# Editing a minibinder against a bacterial Zn-ribbon OB-fold protein

The target is a Zn-ribbon domain-containing OB-fold protein from Alphaproteobacteria.

Target sequence: MSDRVVSFGEVSPESEAFWNAAKEGKFLVKKCKSCNKVHWYPRAICPFCMSPDTEWVPGAGRGKIYSYSHMARAGVTIAYVTLEEGPSMMTNIVDCDPAALKIGQLVKLVFKPSDKGYPVPMFTPS

Starting binder sequence: GKLSKKEILDILRKRPGIPLLEKNLEKLDEGDEINLAFDENDEFPEEYAEVIAEIAKEYREKYGDKYNVNIEIFKENGQWKARITPQ

Modelled complex:
């Protein structure tokens, strides 16, 4: 049972490969071949230069906390994590005492079950 | 060239911590609290209280009095934090 999970919306043609890889425990990110930037959430068109020349690449599943917000009674921590590849993504921080979290803290990806039939990317202190 | 207060507040509203506040405000229940951490390098912690208050006021005007909140800004372990609780 998943509490207060950041929602990524419905699976779409633009994101299908991400979720299929997630079912196998693999984290993919989308990289533009024209401007070499990685973006989040996966899109068919690069949001920085508008090029359609994008590719899926393996993501490291590592990053740093850029900001976080914790709801104490609900027990939910939402965060922006800045990935090693550059972009920040909104996600949950789990498997930790939220009082011990710090901005800049290293985190690693953990996929968590969801009630939608695919795991969702969350992060935990490294 | 110093930035005006309005310009500072406009910049602060766009920082990633503020969308996290909005997500948590949508889910804030009686008896809960939001604990928001800021970038430790921010220069304008007092202005964050004003931004948070403005957002809470906008939510109260749109959605009702449950978004009438108390805001405490403090520094803990080298990090600026805001504690936001319903009144």
């Amino acid at each position: 049972m998943s509490d207060r999970v950041v929602s990524f919306g419905e699976v779409s043609p633009e994101s299908e490969a991400f979720w299929n890889a997630a079912k196998e425990g693999k984290f993919l990110v989308k990289k533009c071949k024209s401007c070499n930037k990685v973006h989040w959430y996966p899109r068919a068109i690069c949001p920085f230069c508008m090029s359609p020349d994008t590719e899926w690449v393996p993501g490291a599943g590592r990053g740093k906390i850029y900001s976080y917000s914790h709801m104490a009674r609900a027990g939910v921590t939402i965060a922006y994590v800045t990935l090693e590849e550059g972009p920040s993504m909104m996600t949950n921080i789990v498997d930790c005492d939220p009082a011990a979290l710090k901005i800049g803290q290293l985190v690693k990806l953990v996929f968590k079950p969801s009630d939608k039939g695919y795991p969702v990317p969350m992060f935990t202190p490294s | 060239g110093k930035l005006s207060k309005k310009e500072i507040l406009d910049i602060l509203r766009k920082r990633p911590g503020i969308p996290l506040l909005e997500k948590n405000l949508e889910k804030l229940d009686e008896g809960d609290e939001i604990n928001l951490a800021f970038d430790e390098n921010d220069e304008f912690p007092e202005e964050y209280a004003e931004v948070i208050a403005e957002i809470a006021k906008e939510y109260r005007e749109k959605y009702g009095d449950k978004y009438n909140v108390n805001i405490e800004i403090f520094k803990e372990n080298g990090q600026w934090k805001a504690r936001i609780t319903p009144q």

Every structure and every binding outcome described here was computed, and none was measured in a laboratory.

## 1. Aspartate 29 to glutamate

Asp29 sat in a binder loop, where it made only slight contact with the target's Arg4 and Arg73. The edit kept the acid and lengthened its side chain.

If aspartate 29 to glutamate was introduced into the binder, binding to the target was predicted to stay about the same. The modelled Glu29 formed a salt bridge with the target's Arg4, as expected for opposite charges, but this brought no predicted gain. The parent stayed as it was, with Asp29.

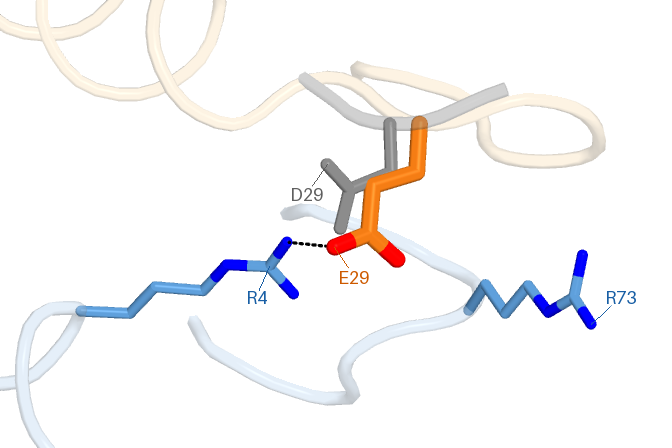
Close-up of aspartate 29 to glutamate, with the old side chain gray, the new one orange and the target's Arg4 and Arg73 blue. The close-ups each come from a single predicted structure, whose polar contacts are dashed; a bond that most other predictions lack is treated as absent in the text.

## 2. Glycine 17 to glutamate, glutamate 33 to arginine, glutamate 40 to methionine

Gly17, in the binder's second helix, grazed the target's Ser67. Glu33, in a loop, paired backbone to backbone with the target's Ala72. Glu40, in another loop, had no lasting contact with the target.

Should these three edits be adopted, the target was expected to be held more weakly. The model could not place this design reliably, so its new contacts can't be read. The edits moved one acid, removed another and added a base, and that change in charge may have hurt, but they can't be separated. The parent was kept.

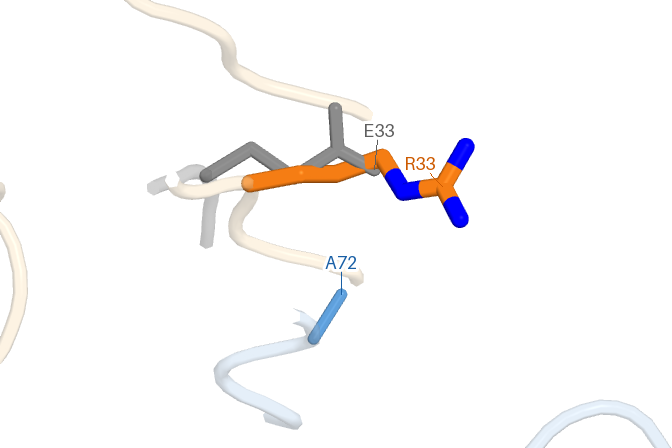
Close-up of glutamate 33 to arginine, with the target's Ala72 drawn.

## 3. Aspartate 32 to glutamate

The binder's Asp32 lay in the loop before its first strand. It rested against the target's Met71 and Arg73, and its side chain hydrogen-bonded to the backbone of Ala72 and Arg73.

Flag on aspartate 32 to glutamate: possible affinity loss, by prediction. No trustworthy placement came out of the model. Since the charge was unchanged, the likely problem was size: the longer acid may not have fitted where the shorter one did. Asp32 stayed in the parent.

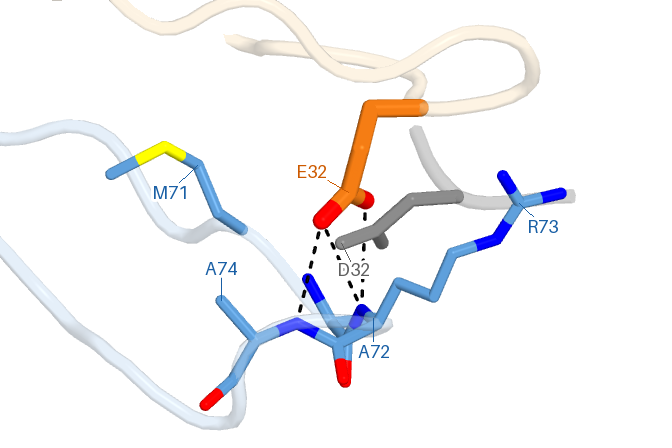
Close-up of aspartate 32 to glutamate, with the target's Met71, Ala72, Arg73 and Ala74 drawn.

## 4. Leucine 20 to tryptophan, glutamate 30 to methionine, leucine 36 to isoleucine

Leu20, in the second helix, covered a broad patch of the target: Ser67, Tyr68, Ser69, Ile78, Ala79, Tyr80 and Met90. Glu30, in a loop, used its backbone to hydrogen-bond to the target's Arg73. Leu36, in the first strand, leaned on the target's Ser69.

If these three edits were introduced into the binder, binding to the target was predicted to weaken. The binding mode was again uncertain, leaving no new contacts to compare. Tryptophan is much bulkier than leucine and may have been too large for such a closely surrounded position, though either partner edit could share the blame. None was carried forward.

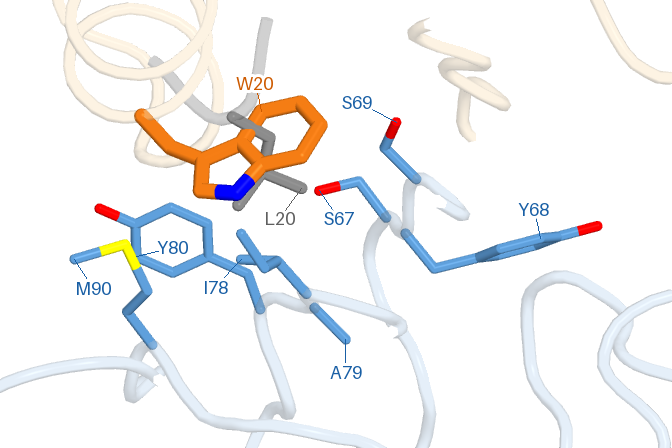
Close-up of leucine 20 to tryptophan, with the target's Ser67, Tyr68, Ser69, Ile78, Ala79, Tyr80 and Met90 drawn.

## 5. Aspartate 32 to proline

This design returned to the binder's Asp32, with its contacts to the target's Met71 and Arg73 and its side-chain hydrogen bonds to the backbone of Ala72 and Arg73.

Should aspartate 32 to proline be adopted, the target was predicted to be held more weakly. The model settled on no dependable pose. Proline has neither the charge nor the hydrogen-bonding side chain of aspartate, which probably cost the design those bonds. The parent kept Asp32.

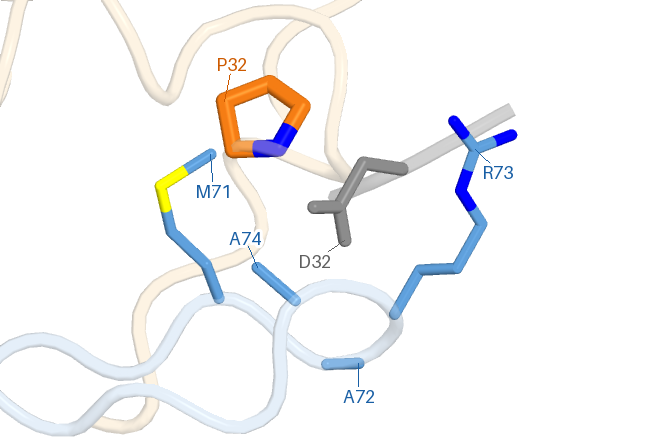
Close-up of aspartate 32 to proline, with the variant laid onto the earlier design's pose and the target's Met71, Ala72, Arg73 and Ala74 drawn.

## 6. Glycine 31 to glutamine

Gly31 sat in the same binder loop, just before Asp32, and made light contact with the target's Arg73.

Flag on glycine 31 to glutamine: possible affinity loss, by prediction. The new side chain could not be located with any certainty. Glycine is the smallest residue, so glutamine's added bulk may have crowded this stretch. Gly31 remained in the parent.

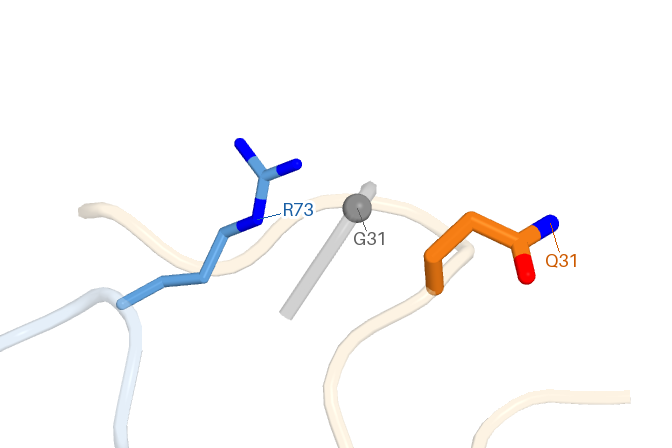
Close-up of glycine 31 to glutamine, with the target's Arg73 drawn.

## 7. Aspartate 29 to glutamine, glutamate 33 to lysine, leucine 36 to isoleucine

In the parent, the binder's Asp29 lightly touched the target's Arg4 and Arg73, Glu33 paired through its backbone with Ala72, and Leu36 rested on Ser69.

If these three edits were introduced into the binder, binding to the target was predicted to weaken. Once more the model offered no firm pose. The edits removed two negative charges and added a positive one near target arginines, a plausible source of repulsion, but no single edit can be blamed. The parent was unchanged.

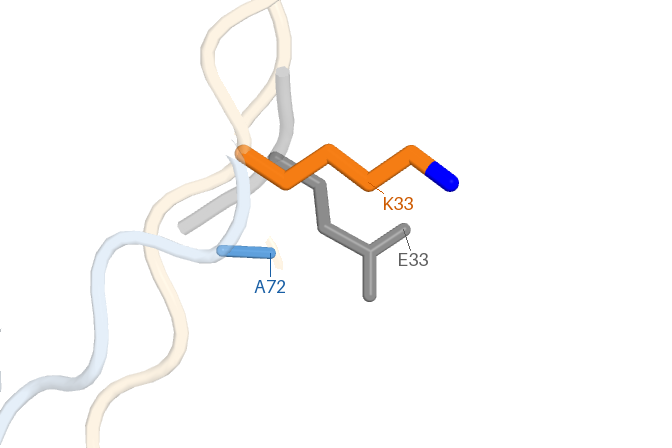
Close-up of glutamate 33 to lysine, with the target's Ala72 drawn.

## 8. Leucine 28 to histidine, phenylalanine 38 to tyrosine

Leu28, in the loop after the second helix, grazed the target's Met71. Phe38, in the first strand, grazed Ile103.

Should both edits be adopted, the target was expected to be held more weakly. The placement was too uncertain to interpret. Both edits made greasy side chains more polar, which may not have suited their surroundings, but the two were not tested apart. Leu28 and Phe38 were retained.

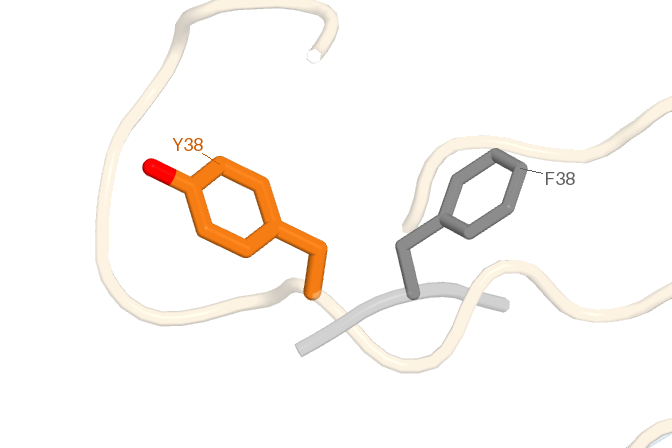
Close-up of phenylalanine 38 to tyrosine, with the variant laid onto the earlier design's pose and no target residue close enough to be drawn.

## 9. Proline 16 to lysine, glycine 17 to serine, lysine 23 to histidine

Pro16, in the loop leading to the second helix, sat against the target's Tyr66 and Tyr80. Gly17 grazed Ser67, and Lys23, further along the helix, lay against Met90.

Flag on these three edits: possible affinity gain, and a large one, by prediction. Lys16 kept both tyrosines and added Ser88, probably thanks to its longer side chain. Ser17 still only grazed Ser67. His23 moved from Met90 to Ile78, which the binder's Asn24 now touched too. The credit can't be divided, but all three edits were carried into a new parent.

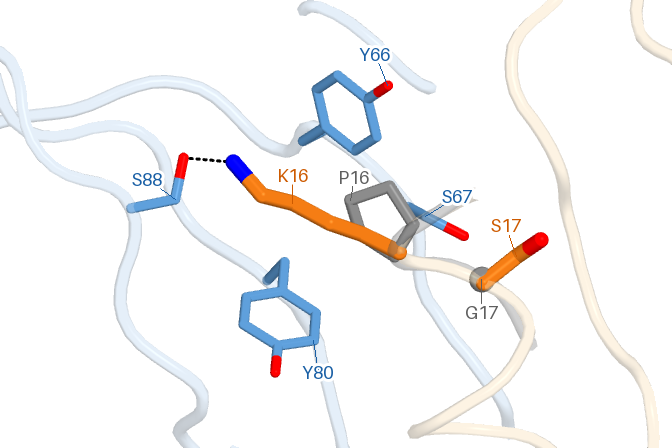
Close-up of proline 16 to lysine and glycine 17 to serine, with the target's Tyr66, Ser67, Tyr80 and Ser88 drawn.

## 10. Phenylalanine 38 to histidine

In the new parent, the binder's Phe38 made slight contact with the target's Ser67 and Ile103.

If phenylalanine 38 to histidine was introduced into the binder, binding to the target was predicted to weaken greatly. His38 still brushed Ile103 but not Ser67. Elsewhere, Leu20 gained Ser69 and Asn24 lost Ile78. Changes this small don't explain so large a drop. The parent kept Phe38.

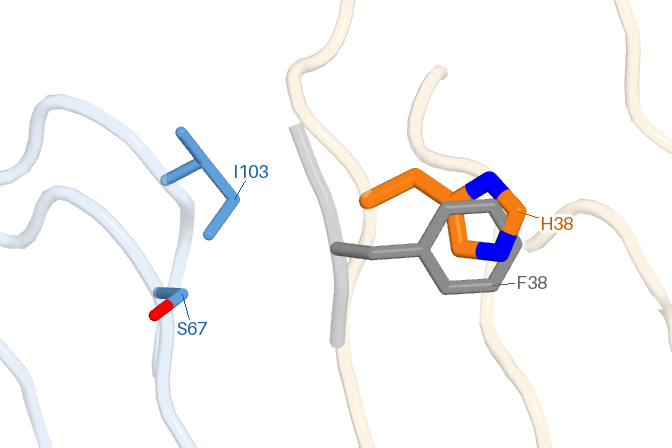
Close-up of phenylalanine 38 to histidine, with the target's Ser67 and Ile103 drawn.

## 11. Lysine 16 to tryptophan, glutamate 30 to arginine, asparagine 35 to valine

The binder's Lys16 touched the target's Tyr66, Tyr80 and Ser88. Glu30 grazed Arg73, and Asn35, in the first strand, paired backbone to backbone with His70.

Should these three edits be adopted, the target was predicted to be held far more weakly. Trp16 kept the tyrosines but lost Ser88. Arg30 hydrogen-bonded to Arg73 through its backbone, while Val35 kept its pairing and added a backbone bond to Ser69. Asp32 lost a bond to the backbone of Ala74. The new arginine put like charges close together, a possible cost, though the three edits remain tangled. The parent stood.

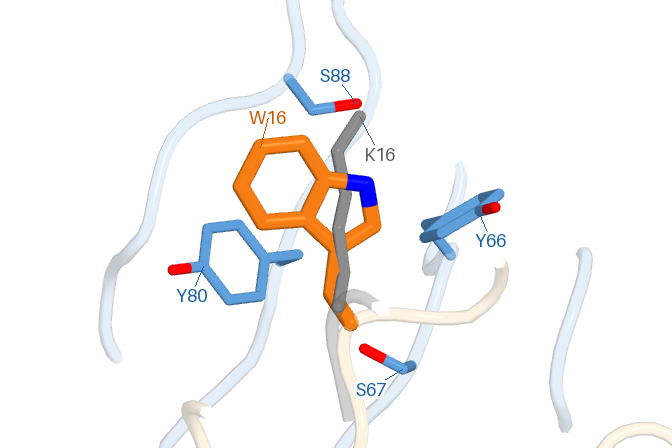
Close-up of lysine 16 to tryptophan, with the target's Tyr66, Ser67, Tyr80 and Ser88 drawn.

## 12. Proline 19 to aspartate

Pro19, near the start of the binder's second helix, rested against the target's Tyr80.

Flag on proline 19 to aspartate: possible affinity gain, and a large one, by prediction. Asp19 stayed against Tyr80 and also hydrogen-bonded to it, something proline's side chain cannot do. In the first helix, Lys14 gained a backbone hydrogen bond to Tyr66, while Arg15 packed on Tyr66 and bonded to its backbone. Contacts from Lys16 to Ser88, Leu20 to Met90 and Asn24 to Ile78 were lost. Asp19 joined the new parent.

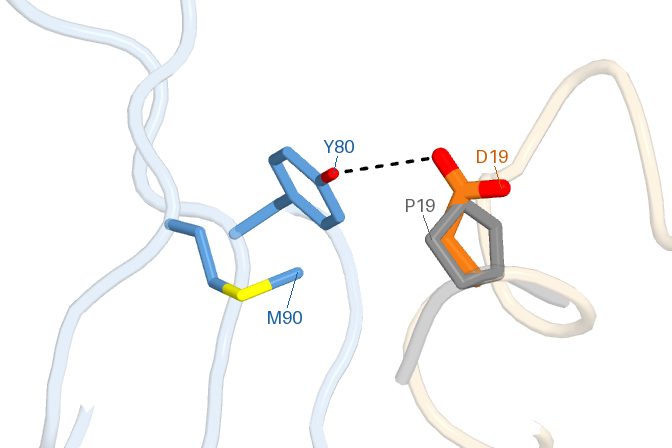
Close-up of proline 19 to aspartate, with the target's Tyr80 and Met90 drawn.

## 13. Lysine 81 to alanine

Lys81, in the binder's third strand, lay along the target's Tyr68.

If lysine 81 to alanine was introduced into the binder, binding to the target was predicted to weaken greatly. Ala81 only skimmed Ile103, and the whole binder shifted. Glu33 now paired with His70, and the first helix lost its bonds to Tyr66. Alanine is probably too short to cover Tyr68 as lysine did. Lys81 stayed.

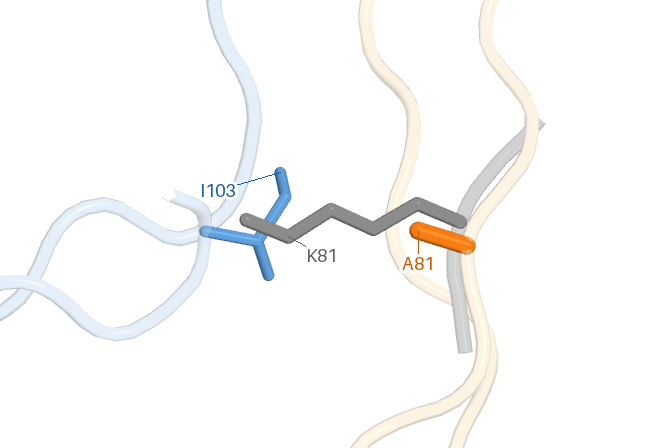
Close-up of lysine 81 to alanine, with the old binder laid onto the new pose and the target's Ile103 drawn.

## 14. Serine 17 to glycine, glutamate 76 to glutamine, glutamine 79 to lysine

The binder's Ser17 grazed the target's Ser67. Glu76, in the second strand, sat against Ala99. Gln79, in the third, packed on Ile103 and hydrogen-bonded to its backbone.

Should these three edits be adopted, the target was expected to be held far more weakly. Lys79 found no lasting partner, Gln76 merely brushed Ile103, and Gly17 made only light contacts. The binder shifted, and Lys14 and Arg15 lost hydrogen bonds to the target. Making this edge more positive near the target's Lys102 may have hurt, but the edits were not separated. The parent was kept.

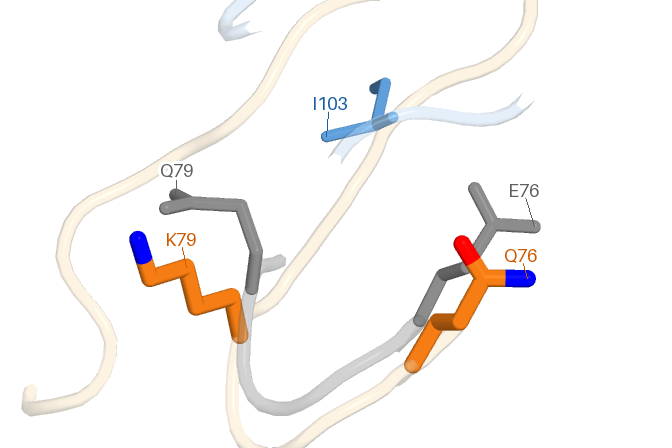
Close-up of glutamine 79 to lysine and glutamate 76 to glutamine, with the old binder laid onto the new pose and the target's Ile103 drawn.

## 15. Arginine 15 to leucine

Arg15, in the binder's first helix, packed on the target's Tyr66 and Ser67. Its side chain bonded to the backbone of Tyr66, and its own backbone bonded to Ser67.

Flag on arginine 15 to leucine: possible affinity loss, and a large one, by prediction. Leu15 kept no lasting contact, and Lys14 lost its bond to Tyr66. Leucine's side chain cannot form hydrogen bonds, which likely explains part of the drop. Arg15 remained.

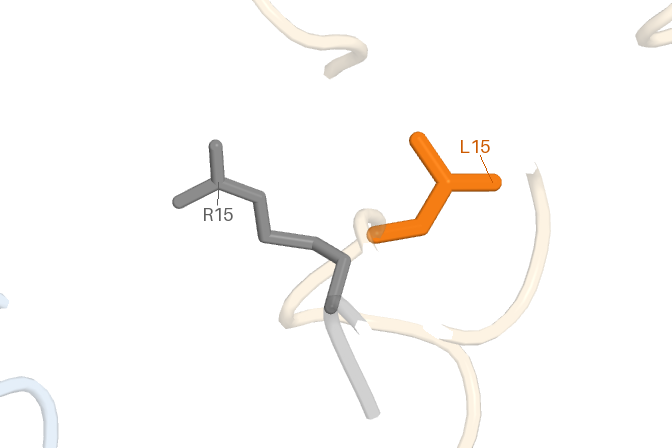
Close-up of arginine 15 to leucine, with the old binder laid onto the new pose and no target residue close enough to be drawn.

## 16. Leucine 20 to methionine, aspartate 29 to serine, glutamate 76 to phenylalanine

The binder's Leu20 still covered the target's patch from Ser67 to Ser69 and Ile78 to Tyr80. Asp29 now held Arg4 in a salt bridge, and Glu76 rested on Ala99.

If these three edits were introduced into the binder, binding to the target was predicted to weaken greatly. Met20 lost only Ala79, and Phe76 stayed on Ala99. Ser29 touched nothing lastingly; having no charge, it could not keep the salt bridge. That loss may have mattered, but the trio can't be untangled. None was adopted.

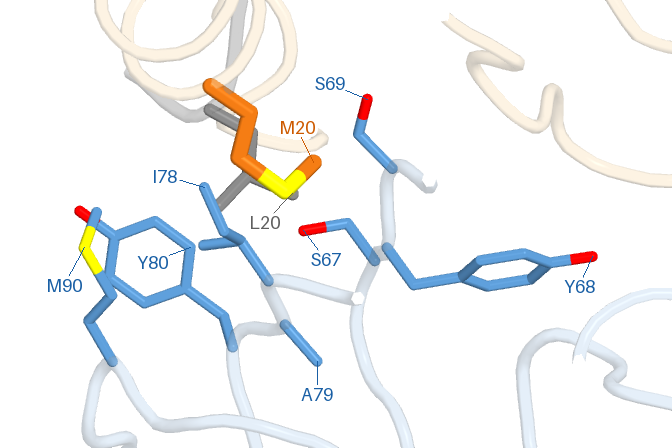
Close-up of leucine 20 to methionine, with the target's Ser67, Tyr68, Ser69, Ile78, Ala79, Tyr80 and Met90 drawn.

## 17. Lysine 27 to histidine, arginine 60 to lysine

Lys27, late in the binder's second helix, packed on the target's Arg4 and bonded to it through its backbone. Arg60, in the third helix, had no lasting contact with the target.

Should both edits be adopted, the target was predicted to be held more tightly. His27 kept the bond to Arg4 and reached Asp3 and Met71 as well. Histidine usually carries less positive charge than lysine, which may have eased repulsion from Arg4. Lys60 still touched nothing, and its share is unknown. Both edits were carried forward.

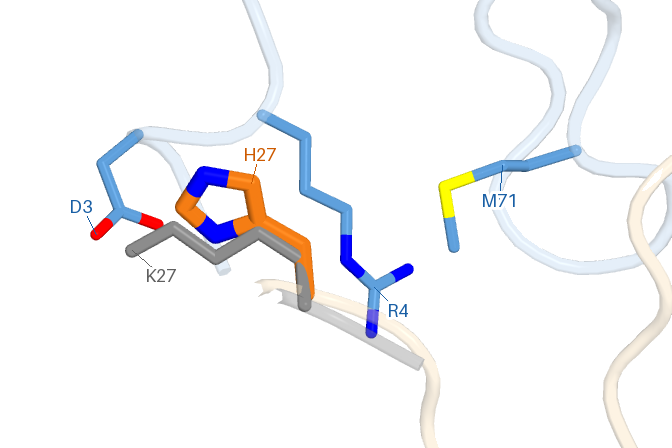
Close-up of lysine 27 to histidine, with the target's Asp3, Arg4 and Met71 drawn.

## The best design and what this target wants

This last design was the overall best, predicted to bind far better than the start. It carries Lys16, Ser17, Asp19, His23, His27 and Lys60.

Final binder sequence: GKLSKKEILDILRKRKSIDLLEHNLEHLDEGDEINLAFDENDEFPEEYAEVIAEIAKEYKEKYGDKYNVNIEIFKENGQWKARITPQ

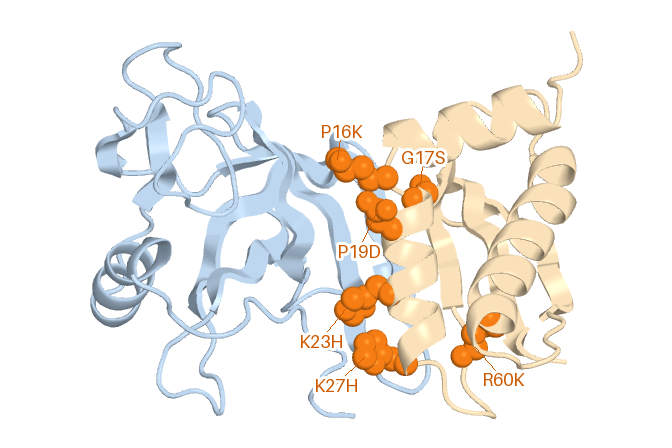
The whole final complex, with the target pale blue, the binder pale orange and the side chains that differ from the start shown as orange spheres.

The predictions favor a binder that meets the target's Tyr66 and Tyr80 with polar side chains. Arg15 and Asp19 have the clearest support, since each was tested alone. Lys16 arrived in a favorable group, and tryptophan there fell in an unfavorable one.

Next to them, the target's patch around Tyr68, Ser69 and Ile78 appears to want a mid-sized greasy residue. Leu20 fills that role, and the groups bringing tryptophan or methionine there both fared worse.

Around the target's Arg4 and Arg73, the predictions favor acids. Asp32 looks exacting, since both glutamate and proline failed to match it alone. At position 29, aspartate and glutamate were predicted to be about equal, while groups that removed the acid did worse. Gly31 is best left small, and added positive charge at 30 or 33 appeared only in weaker groups.

The binder's first strand pairs with the target's Tyr68 and His70 through the backbone of Ala37 and Asn35. Phe38 should stay, although its few contacts don't show why. On the third strand, Lys81 is favored for covering Tyr68, and Gln79 for gripping the backbone of Ile103, though Gln79 was changed only alongside other edits.